# Designing a minibinder for a PUL domain-containing protein

The target is a PUL domain-containing protein from Opisthokonta.

Target sequence: MRDGNLRAAIILLVSSSFLDESHNNVRVAASSLLFNLSLANRKARKDSKPSLSGDDELELAASVVEAISLEEKSAEALHGMLLALGHLVYGTALDGELPDLLQAVGAEDSILAKKSKFPGEKLVTEVGAELLGKGLRKP

Starting binder: DFFDALADSPEDELDRFIDSAVDFFVALVRSDSRQPSAAEDLYRFILENSGDDKTKEMVDRLYEDYLRRRRR

All structures and outcomes here are computed predictions, and none has been tested experimentally.

## Round 1: E13K

Problem: What does reversing a charge in the binder's N-terminal loop with E13K do?

Solution: The change is predicted to be neutral. Binder Glu13 lies against target Ala40 and forms a salt bridge with Lys43, whereas lysine finds no steady partner. The bridge appears dispensable, and the starting design remains the incumbent.

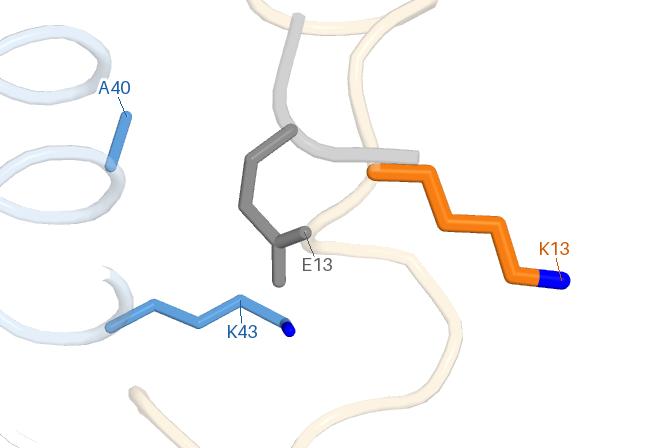
E13K beside target Ala40 and Lys43, with the old side chain gray, the new one orange and target residues blue. Each close-up shows one of several predicted models, with close polar atoms joined by dashes; a bond that most other predictions lack is treated as absent in the text.

## Round 2: D8K

Problem: How does another reversal in that loop, D8K, fare?

Solution: The score is about level, so the incumbent stays. Binder Asp8 pairs with target Lys46, but Lys8 makes no lasting contact. The pose shifts and binder Phe3 loses target Leu83 and His87, at no evident overall cost.

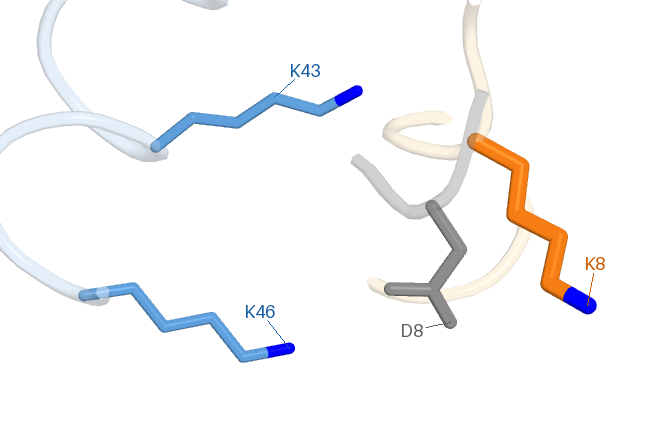
D8K with target Lys43 and Lys46.

## Round 3: A38L

Problem: What follows from enlarging a side chain in the binder's second helix with A38L?

Solution: The modelled interface improves, making this the incumbent. Alanine and leucine both touch target Ser16, while binder Phe2 gains target Glu130 and binder Leu28 loses target Val26. Leucine may fill the space better, though the contacts do not establish why it helps.

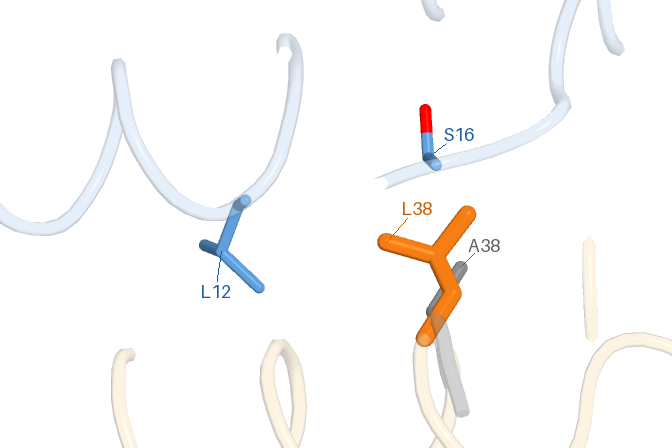
A38L with target Leu12 and Ser16.

## Round 4: A7W and N49Q

Problem: What happens when A7W in the binder's loop accompanies N49Q in its second helix?

Solution: The pair is predicted to be neutral and is set aside. Binder Ala7 rests against target Arg42, while the much larger tryptophan only grazes Arg42 and His87. Binder Gln49 still touches target Asn5 but lacks the hydrogen bond Asn49 makes to it.

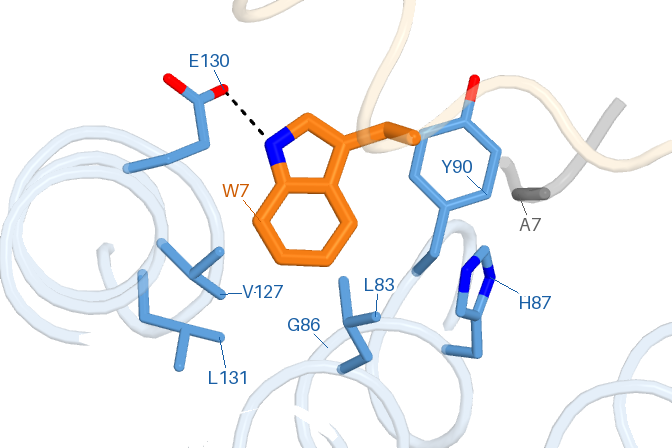
A7W, with the old binder laid onto the new pose, and target Leu83, Gly86, His87, Tyr90, Val127, Glu130 and Leu131.

## Round 5: A7L

Problem: How does A7L, a medium-sized side chain at the same loop position, compare?

Solution: The model sees no real difference, and the incumbent holds. Binder Leu7 keeps alanine's contact with target Arg42 and adds Lys43, both of which have long carbon stems suited to leucine. Meanwhile binder Asp4 loses target Tyr90, possibly offsetting that addition.

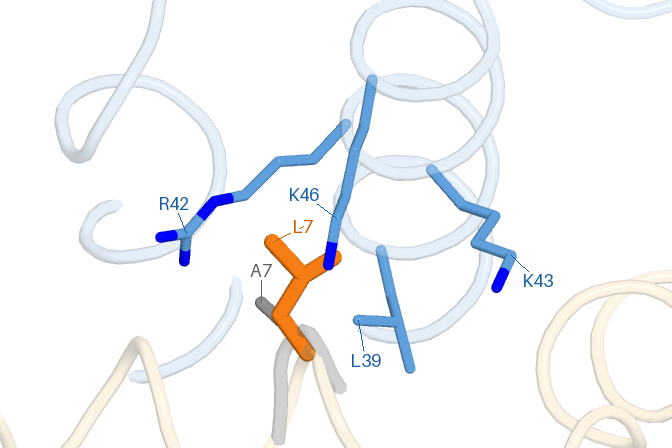
A7L with target Leu39, Arg42, Lys43 and Lys46.

## Round 6: D8E

Problem: What is the effect of D8E, which lengthens a binder side chain but keeps its charge?

Solution: It is a predicted loss and is dropped. Glu8 fails to keep the salt bridge to target Lys46, and binder Phe2, Leu6 and Ala7 lose contacts too. Since D8K breaks the same bridge without penalty, a wider disturbance of the loop is a likelier cause.

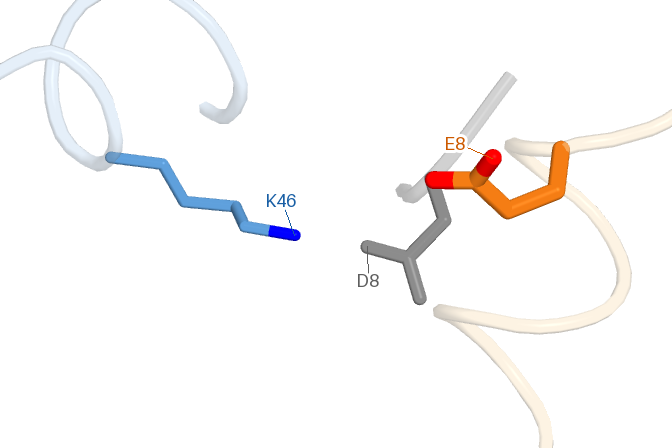
D8E with target Lys46.

## Round 7: L42D

Problem: What does L42D do in the binder's second helix?

Solution: The design is far less likely to bind, by the model, and is discarded. Binder Leu42 only brushes target Leu12, yet with aspartate the model cannot place the binder reliably. A charge beside this hydrophobic surface may be costly, or the leucine may support the binder's own fold.

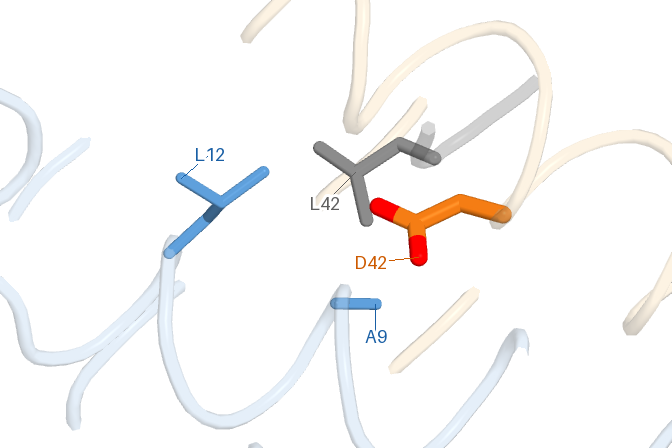
L42D with target Ala9 and Leu12.

## Round 8: F2I

Problem: How does F2I, near the binder's N-terminus, turn out?

Solution: It is predicted to be beneficial and is carried forward. Binder Phe2 contacts target Leu83, Val127 and Glu130, and isoleucine keeps only the last two. Binder Phe3 gains Val127, so the smaller neighbour may let it settle better, although binder Asp4 loses its salt bridge to target Arg42.

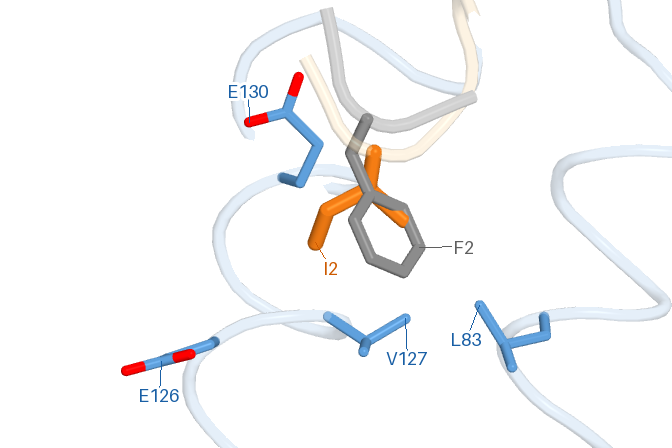
F2I with target Leu83, Glu126, Val127 and Glu130.

## Round 9: L6I

Problem: Does side-chain branching matter in the binder's loop, as tested by L6I?

Solution: The score hardly moves, leaving the incumbent in place. Binder Leu6 lies along target Arg42, Lys43 and Lys46, and isoleucine retains the first two. Either hydrophobic shape seems adequate here.

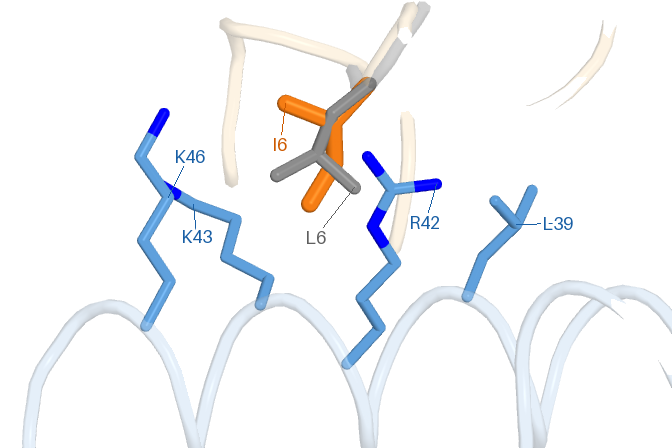
L6I with target Leu39, Arg42, Lys43 and Lys46.

## Round 10: S31N

Problem: What comes of S31N at the end of the binder's first helix?

Solution: This design is superior by the score and becomes the incumbent. Serine touches target His23, and the longer asparagine also reaches Val26. Binder Leu28 gains target Glu21 and Val26, suggesting a closer fit at this end of the helix. Binder Asp8 also regains its bridge to target Lys46.

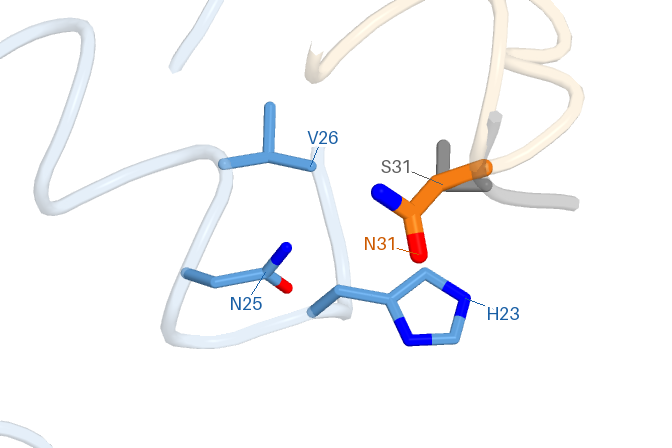
S31N with target His23, Asn25 and Val26.

## Round 11: F17A

Problem: What happens when F17A removes a ring from the binder's first helix?

Solution: The predicted effect is neutral, and Phe17 stays. The ring meets target Leu33, Asn36 and Leu37, while alanine keeps the last two. Binder Ala21 picks up Leu33 and binder Arg16 picks up Asn36, so neighbours may compensate.

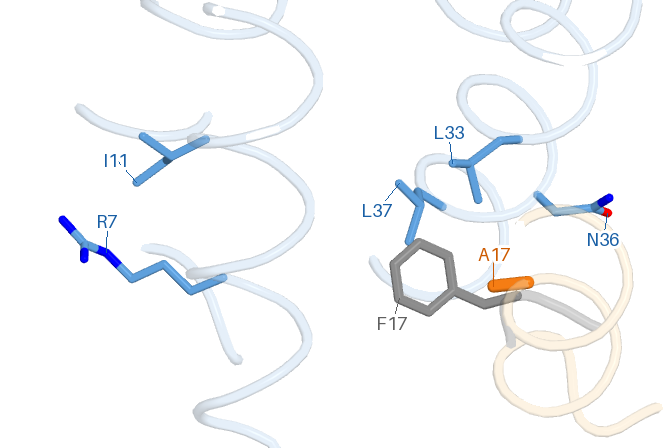
F17A with target Arg7, Ile11, Leu33, Asn36 and Leu37.

## Round 12: Q35D and N49D

Problem: How does the binder respond to Q35D between its helices together with N49D?

Solution: The modelled interface deteriorates, and neither change is kept. Binder Gln35 hydrogen-bonds to target Glu21 and the Ser17 backbone, whereas aspartate bonds only to Ser17. Binder Asn49 just skims target Arg2, while Asp49 forms a salt bridge with it and a hydrogen bond to Asn5. An acid near Glu21 could outweigh those additions, but neither change is tested alone.

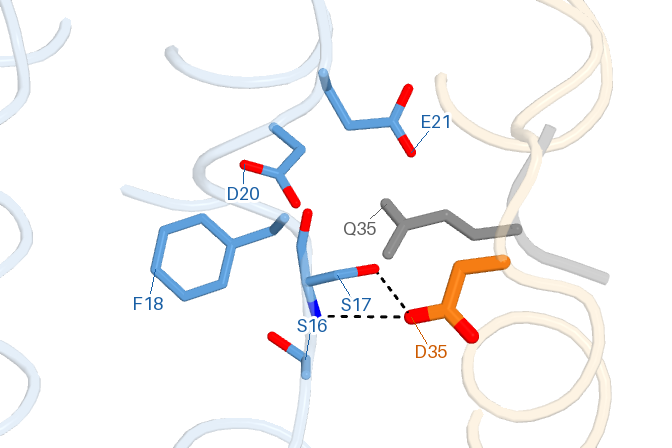
Q35D with target Ser16, Ser17, Phe18, Asp20 and Glu21.

## Round 13: A7L and E13F

Problem: What does pairing A7L with E13F do to the binder's N-terminal loop?

Solution: The result is a predicted gain, and both changes enter the incumbent. Binder Ala7 has no steady contact by now, but Leu7 meets target Arg42 and Lys43 and makes a backbone hydrogen bond to Lys46. Binder Glu13 touches only Lys43, whereas Phe13 covers target Leu39, Ala40 and Lys43, a largely nonpolar surface suited to a ring. A7L alone is neutral in round 5, which hints at Phe13, but the background differs and the two may cooperate.

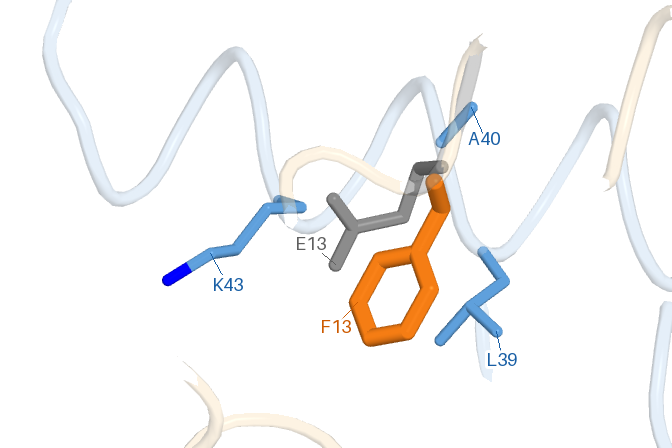
E13F with target Leu39, Ala40 and Lys43.

## Round 14: F3Q and S20N

Problem: What follows from F3Q in the binder's loop plus S20N in its first helix?

Solution: The pair is predicted to be strongly deleterious and is dropped. Binder Phe3 nestles among target Leu83, Gly86, His87, Tyr90, Val127, Glu130 and Leu131, with a backbone hydrogen bond to Arg42. Glutamine holds none of these. Binder Asn20 preserves serine's contact with target Leu33 and hydrogen bond to Asn36. Losing the ring is therefore the likelier cause, though it is not isolated.

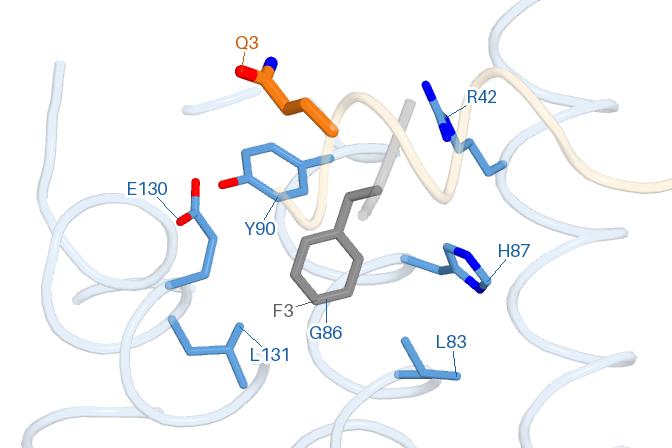
F3Q with target Arg42, Leu83, Gly86, His87, Tyr90, Glu130 and Leu131.

## Round 15: F24Q

Problem: How does F24Q, in the binder's first helix, compare with the incumbent?

Solution: It is far inferior by the score, so Phe24 remains. The ring sits on target Ala29 and Ala30. Glutamine keeps both, adds Leu33 and hydrogen-bonds to the Ala30 backbone, while binder Leu7 and Ser9 lose their backbone hydrogen bonds. The added contacts probably cannot make up for placing a polar amide on a hydrophobic patch.

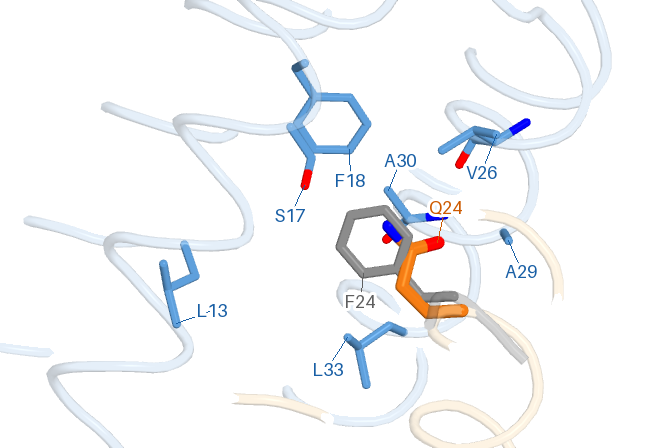
F24Q with target Leu13, Ser17, Phe18, Val26, Ala29, Ala30 and Leu33.

## Round 16: L6A and A21H

Problem: What happens when L6A shrinks a binder loop residue and A21H enlarges one in the first helix?

Solution: A large predicted loss leaves the incumbent unchanged. Binder Leu6 leans on target Leu39, while alanine makes only glancing contact with Leu39 and His87. Binder His21 touches target Leu33 as Ala21 does. Lost hydrophobic bulk in the loop or crowding by histidine could each be responsible.

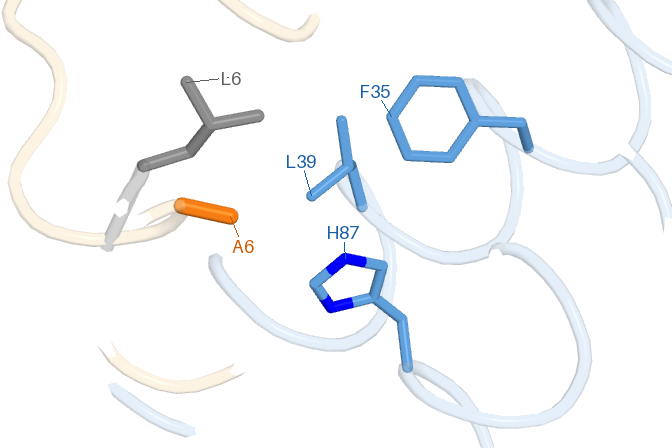
L6A with target Phe35, Leu39 and His87.

## Round 17: D4E

Problem: What does lengthening another of the binder's loop acids with D4E do?

Solution: It is predicted to be neutral, and Asp4 is retained. Both acids form a salt bridge with target Arg42, so this position seems to accept either length.

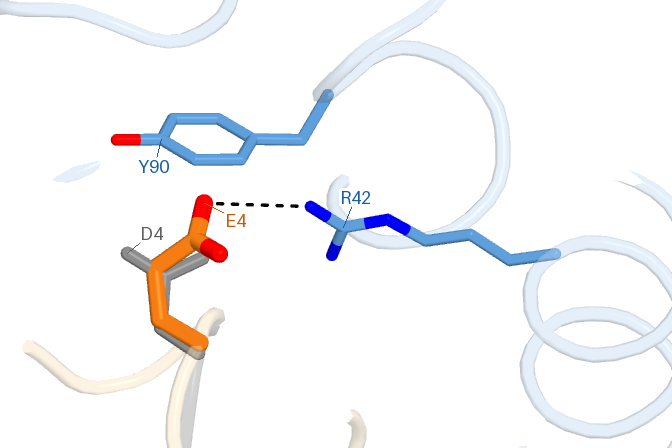
D4E with target Arg42 and Tyr90.

## Round 18: F24Y and L38I

Problem: How do F24Y and L38I, one in each of the binder's first two helices, fare together?

Solution: The design is less likely to bind, by the model, and is not kept. Binder Tyr24 adds target Val26 and Leu33 to phenylalanine's Ala29 and Ala30. Binder Leu38 lightly touches target Leu12 and Phe18, and isoleucine is similarly marginal against Leu12 and Ser15. The hydroxyl may suit the nonpolar patch poorly, or isoleucine may fit the helix less well.

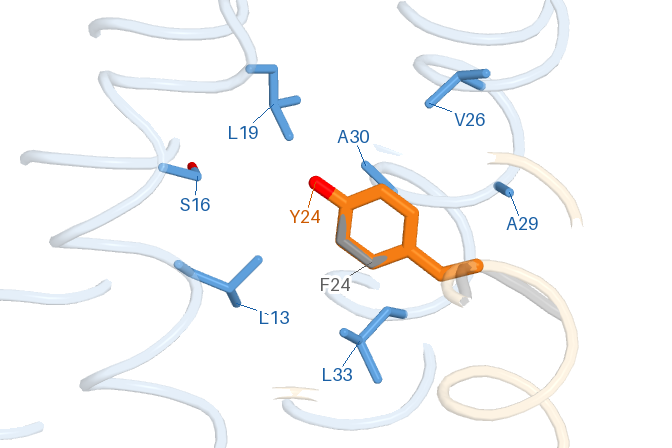
F24Y with target Leu13, Ser16, Leu19, Val26, Ala29, Ala30 and Leu33.

## What the predictions favor

The best design comes from round 13 and carries F2I, A7L, E13F, S31N and A38L. It is far superior to the start by the score, with a confidently predicted interface.

Final binder: DIFDALLDSPEDFLDRFIDSAVDFFVALVRNDSRQPSLAEDLYRFILENSGDDKTKEMVDRLYEDYLRRRRR

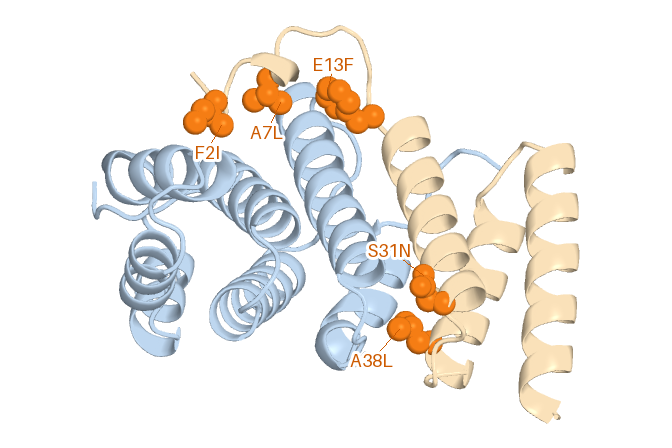
The final complex, with the target pale blue, the binder pale orange and side chains that differ from the start as orange spheres.

In the binder's N-terminal loop, the predictions favor Phe3 in the pocket around target Leu83, His87 and Val127, with the smaller Ile2 beside it. They also favor hydrophobic side chains at binder positions 6, 7 and 13, along the target stretch from Leu39 to Lys43. Either acid serves at binder position 4, opposite target Arg42.

In the helices, they favor binder Phe24 over target Ala29 and Ala30, Asn31 by target His23 and Val26, and leucines at 38 and 42 near target Leu12. Between the helices, binder Gln35 offers an uncharged partner for target Ser17 and Glu21. Binder Phe17 proves replaceable by alanine in the model.

The clearest things to avoid are glutamine at binder position 24, aspartate at 42 and glutamate at 8. Paired changes also caution against a polar residue at 3, alanine at 6 and an acid at 35. Overall, the predictions favor well-placed hydrophobic side chains over extra salt bridges or hydrogen bonds.